Engineer: This site on a glutaredoxin from Pseudomonadota mixes nonpolar side chains with charged ones. How can a binder cover the former while satisfying the latter?

The target sequence: MSNAAANDSNPSAVLYRMVMDEHVCPYGLKSKDLLEREGFAVDDNWLTTREETDAFKAKHGVETTPQTFIGGDRVGGYTDLREHFGKSVQSEDETTYQ

The starting minibinder, 80 residues long: GPAYYFADFELEEDFELFLREARDLVRRGFLSEESALRNLRDFARRALSLRSTREVRAVFEEVRERFGFPITFEELLAAA

Modelled complex:
Amino acid sequence: MSNAAANDSNPSAVLYRMVMDEHVCPYGLKSKDLLEREGFAVDDNWLTTREETDAFKAKHGVETTPQTFIGGDRVGGYTDLREHFGKSVQSEDETTYQ
Amino acid sequence: GPAYYFADFELEEDFELFLREARDLVRRGFLSEESALRNLRDFARRALSLRSTREVRAVFEEVRERFGFPITFEELLAAA
């Protein structure tokens, strides 16, 4: 513990999510919470304008936010992150699929 | 459009997360109270498109009481 950089005791993840006055992305919140519950130190990067968000999407070739990166690899959005941690819990008791 | 999937929609957990974040952002000056209520109302309306009014109301009332949030479900939806 004593010789650690800030990351020694916690794995780290980089999260990009919309945090704008007109819109705080619900899935961004869900991704942040999931990462924290899994013990990650979250580098929380806010996309605060539509232009900034569009530029981010273009740079990474993605159509949606949030986006999570772990170890430099893109894990993806909230659904991808759940699958990454084995947290997909929708079962036959959850009859919401069409 | 938003990437809401039915499989990912956790009504109680989602209300709790949103109330917690909105409160934090308002307290810290990053979001106005008006914007927080508008965002919460939009989320509630999405939930109503996916679940019965009775279910959504019951979950919201339970969560808001736990958080000490003073606006009732009906008051939230009536706000213009």

Analyst: The structures and effects we discuss are all computed predictions, untested by experiment. Each mutant is compared with the baseline, the best design so far.

Engineer: Does the binder's A7->E mutant still hold onto the target as well as before?

Analyst: Yes, about as well, the prediction says. The binder shifts, but neither alanine nor glutamate makes a lasting target contact from this loop position.

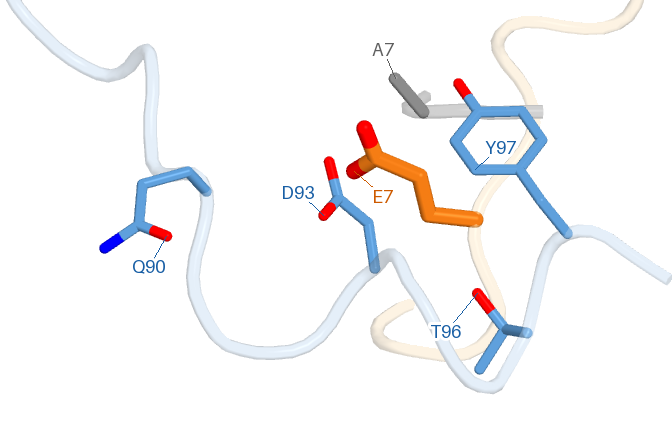
A7->E near target Q90, D93, T96 and Y97, with the old side chain gray, the new one orange and target residues blue. Dashes in these pictures mark polar contacts in a single prediction; the text follows the consensus of the predictions, so the two can differ.

Engineer: Does R51->Q push affinity up or down?

Analyst: Neither direction, as modelled. The pose moves, but this loop residue has no stable target partner before or after.

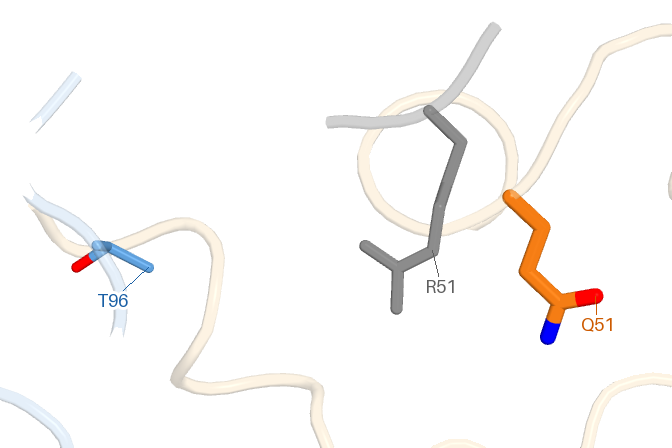
R51->Q with target T96.

Engineer: Is the interaction likely to be reinforced by E10->G?

Analyst: No, it is predicted to stay much as it is. The loop gives up a hydrogen bond to target Q90 and the pose changes, which suggests that bond contributes little.

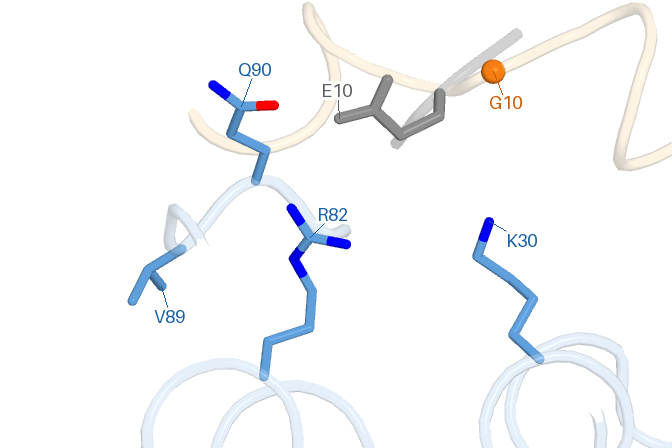
E10->G with target K30, R82, V89 and Q90.

Engineer: With N39->F, would the binder hold on more firmly?

Analyst: Yes, far more firmly by prediction, and this becomes the baseline. In the binder's second helix, asparagine lies against target H23 and hydrogen-bonds to the backbone of target V24. Phenylalanine instead nestles against target V24, P26 and L29, and covering that nonpolar patch probably outweighs the lost bond. As the binder resettles, its S32 gains a hydrogen bond to target D21, and its F18 replaces D14 in packing against target K30.

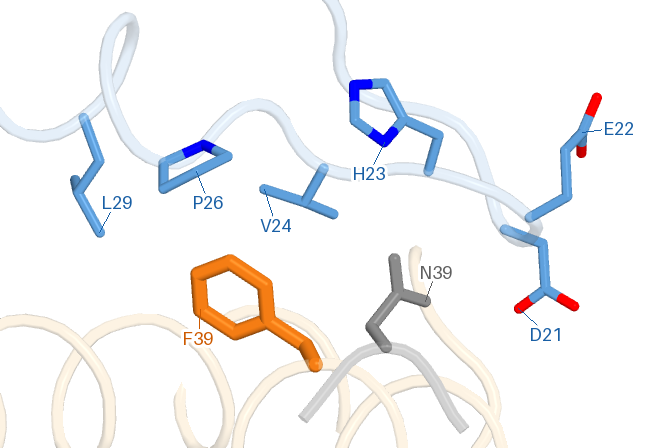
N39->F with target D21, E22, H23, V24, P26 and L29.

Engineer: Describe the binding consequence of F18->M.

Analyst: None, as predicted. From the first helix, methionine touches target P26, L29 and K30 just as phenylalanine does, so a flexible nonpolar chain can apparently replace the ring. The baseline keeps F18.

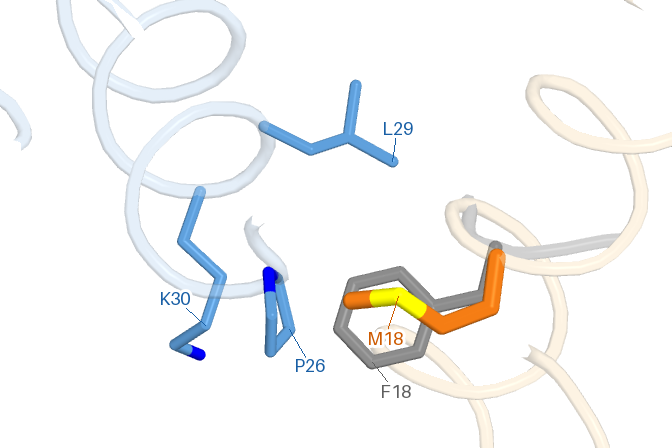
F18->M with target P26, L29 and K30.

Engineer: Does the D14->Q mutant hold on as well as the baseline?

Analyst: No, it is expected to hold far less well. Aspartate in the first helix forms a salt bridge with target K30, which neutral glutamine cannot do. That loss is a plausible cause, but the mutant cannot be placed reliably on the target, so its contacts are unknown.

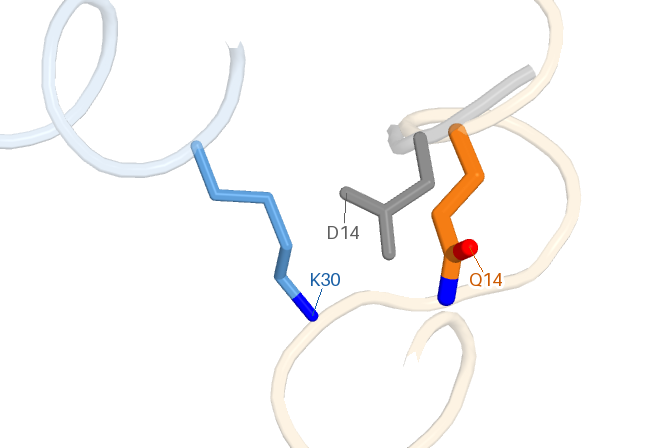
D14->Q with target K30.

Engineer: Which way does F39->I move affinity?

Analyst: Down, in the prediction. Isoleucine keeps the contact with target V24 but misses P26 and L29. Binder F18 also loses target P26, and binder E21 switches its salt bridge from target R17 to K32. Being nonpolar seems insufficient here without the ring's reach.

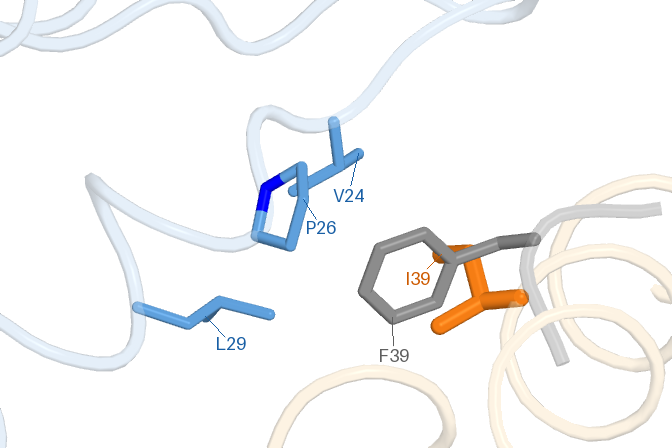
F39->I with target V24, P26 and L29.

Engineer: Is Y4->N likely to strengthen the interaction?

Analyst: No, the computed binding is about the same. Neither side chain engages the target consistently from this loop position.

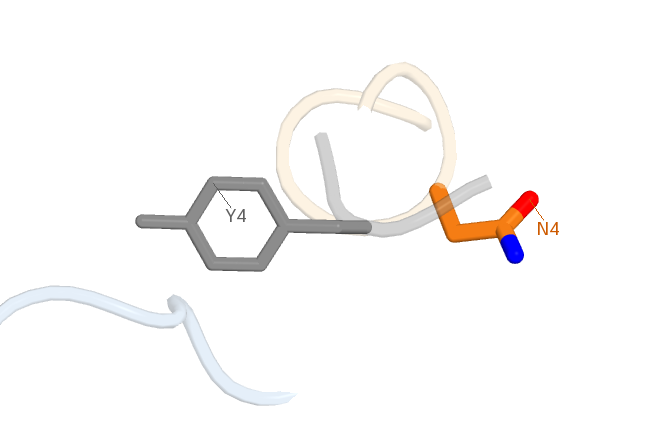
Y4->N, with the old binder laid onto the new pose and no target residue near enough to draw.

Engineer: Would S32->N give a firmer hold?

Analyst: No, a weaker one is predicted. This loop serine hydrogen-bonds to target D21 through both backbone and side chain. Asparagine only grazes that aspartate, and binder S35 loses a hydrogen bond to it too. The larger amide probably fits this close arrangement poorly.

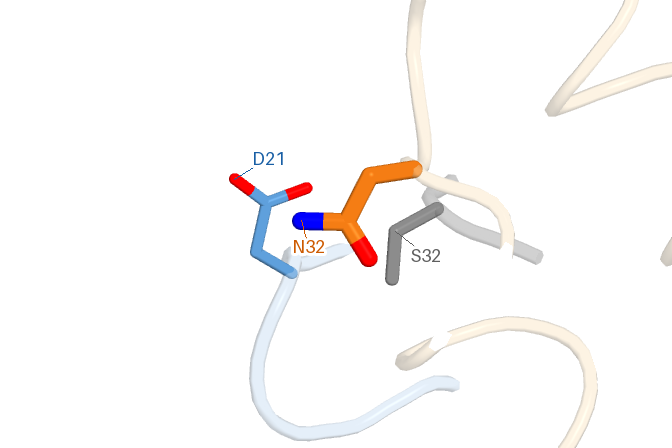
S32->N with target D21.

Engineer: Give me a verdict on the effect of L17->S on binding.

Analyst: Decline, and the modelled drop is large. Leucine in the first helix rests against target L29, K30 and D33. Serine offers only a hydrogen bond to D33, and the pose shifts, bringing binder R28 against target W46. Those gains apparently cannot replace leucine's packing, which even charged residues can accept along their carbon stems.

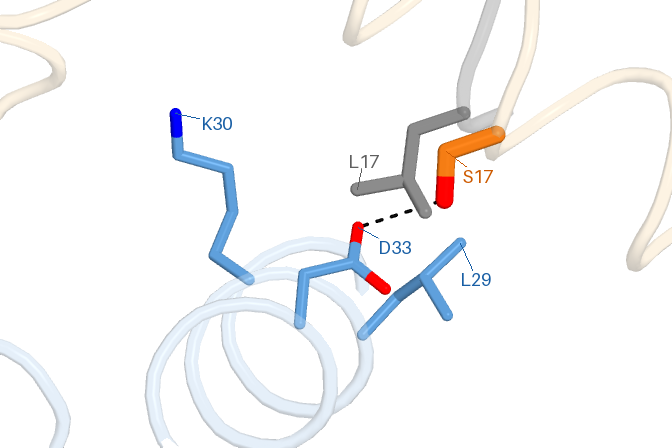
L17->S with target L29, K30 and D33.

Engineer: Does the S35->D mutant keep its hold on the target?

Analyst: No, its predicted hold is far weaker. Serine in the second helix hydrogen-bonds to the backbone and side chain of target D21. Aspartate scarcely meets target D21 and E22, the binder moves, and its L31 and S32 lose their contacts with that same D21. Repulsion between negative charges is the likely reason.

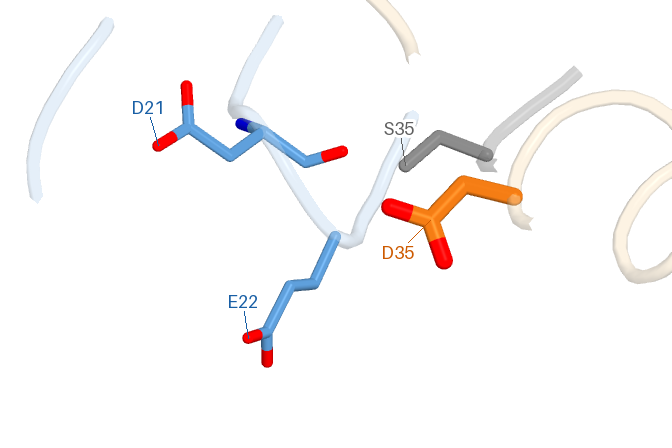
S35->D with target D21 and E22.

Engineer: What is your view on E13->Y: affinity up or down?

Analyst: Up, by a large computed margin, so it joins F39 in the baseline. Glutamate in the first helix forms a salt bridge with target R37. Tyrosine lies against both R37 and D33 of the target and hydrogen-bonds to D33. Binder D8 also gains a salt bridge to target K30 and a hydrogen bond to target Y78. The added contacts may all help, as may removing a negative charge near target D33.

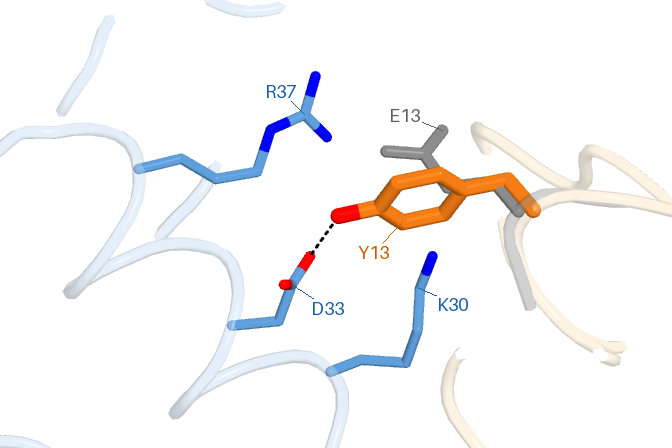
E13->Y with target K30, D33 and R37.

Engineer: Is the interaction likely to be reinforced by S32->A?

Analyst: No, it is predicted to be severely undermined. Alanine keeps the backbone hydrogen bond to target D21 but has no hydroxyl for the side-chain bond, and binder Y13 loses its packing against target R37. Taken with the asparagine mutant, this suggests the position needs both small size and a hydrogen-bond donor.

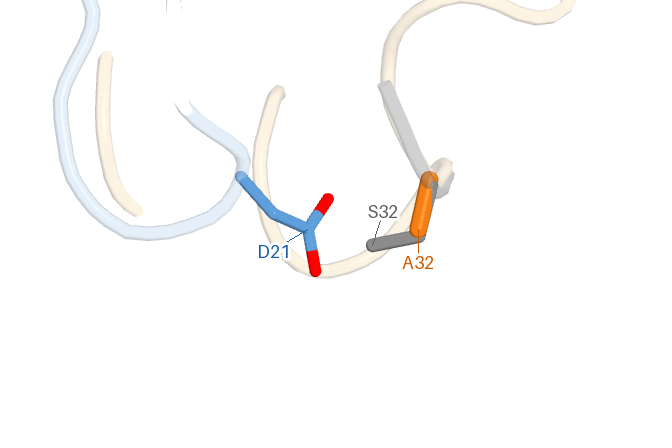
S32->A with target D21.

Engineer: If the baseline took the reverse substitution, F39->N, would it hold more firmly?

Analyst: No, far less firmly, as modelled. Asparagine hydrogen-bonds to the target backbone at D21 and V24 and touches target H23, but the ring's nonpolar packing disappears. In the shifted pose, binder D8 loses target K30 and Y78, and binder F18 loses target P26. Polar bonds again seem a poor trade for covering this patch.

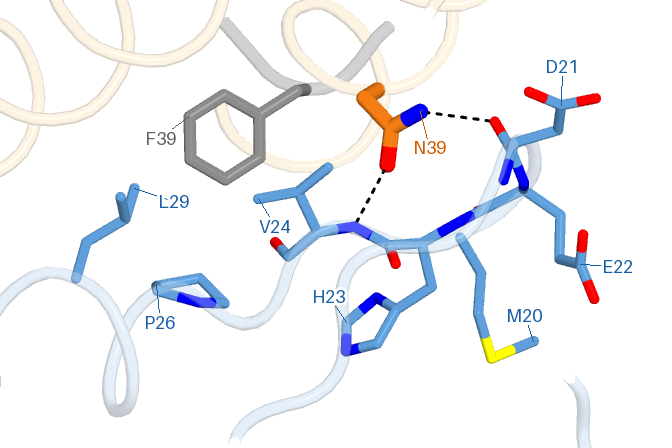
F39->N with target M20, D21, E22, H23, V24, P26 and L29.

Engineer: What does F18->Y do to binding?

Analyst: Decline, predicted to be steep. Tyrosine still meets target P26, L29 and K30 and adds a hydrogen bond to the P26 backbone, while binder D8 loses its salt bridge with target K30. Burying the hydroxyl may be costly, but the contacts do not fully explain so large a drop.

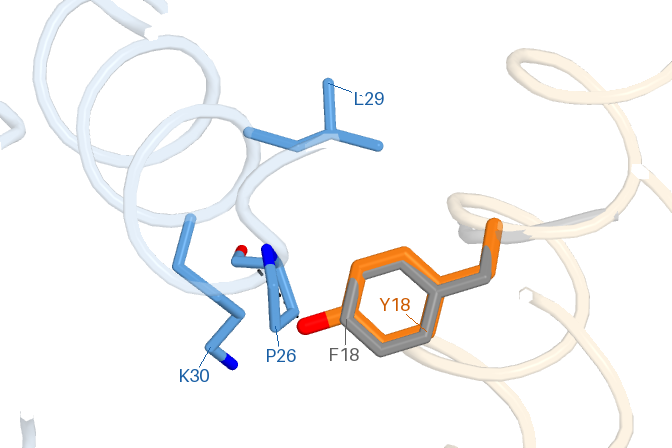
F18->Y with target P26, L29 and K30.

Engineer: Does the E21->R mutant hold on as well as before?

Analyst: No, far less well, according to the prediction. Glutamate in the first helix leans on target L29 and forms a salt bridge with target K32. Arginine would plausibly repel that lysine, though no dependable bound arrangement emerges to show its contacts.

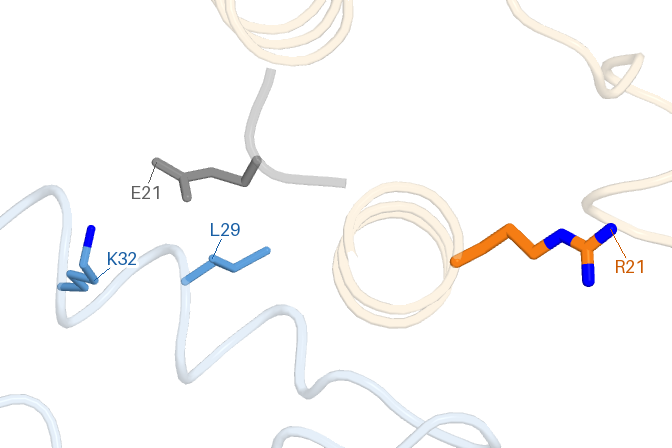
E21->R laid onto the earlier design's pose, with target L29 and K32.

Engineer: Which design comes out best overall?

Analyst: The one carrying N39->F and E13->Y, with a confidently modelled interface and far better predicted binding than the start.

Its sequence: GPAYYFADFELEYDFELFLREARDLVRRGFLSEESALRFLRDFARRALSLRSTREVRAVFEEVRERFGFPITFEELLAAA

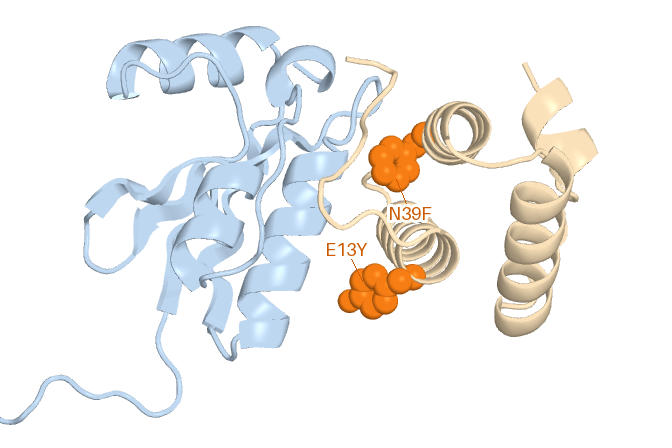
The whole final complex, with the target pale blue, the binder pale orange and the substituted side chains, Y13 and F39, as orange spheres.

Engineer: So what does this target want from a binder?

Analyst: The predictions favor a nonpolar center: phenylalanine at binder position 39 over target V24, P26 and L29, phenylalanine or methionine at 18, and leucine at 17. Around it, they favor tyrosine at 13 against target D33 and R37, serines at 32 and 35 bonding to target D21, and acidic residues at 14 and 21 facing target K30 and K32.

They disfavor smaller side chains at 17 or 39, a hydroxyl on the ring at 18, alanine or asparagine at 32, an acid at 35, and neutralizing 14 or reversing the charge at 21. Binder loop positions 4, 7, 10 and 51 tolerate the substitutions tried, although A7 contacts the target in the final design, so its tolerance may not carry over.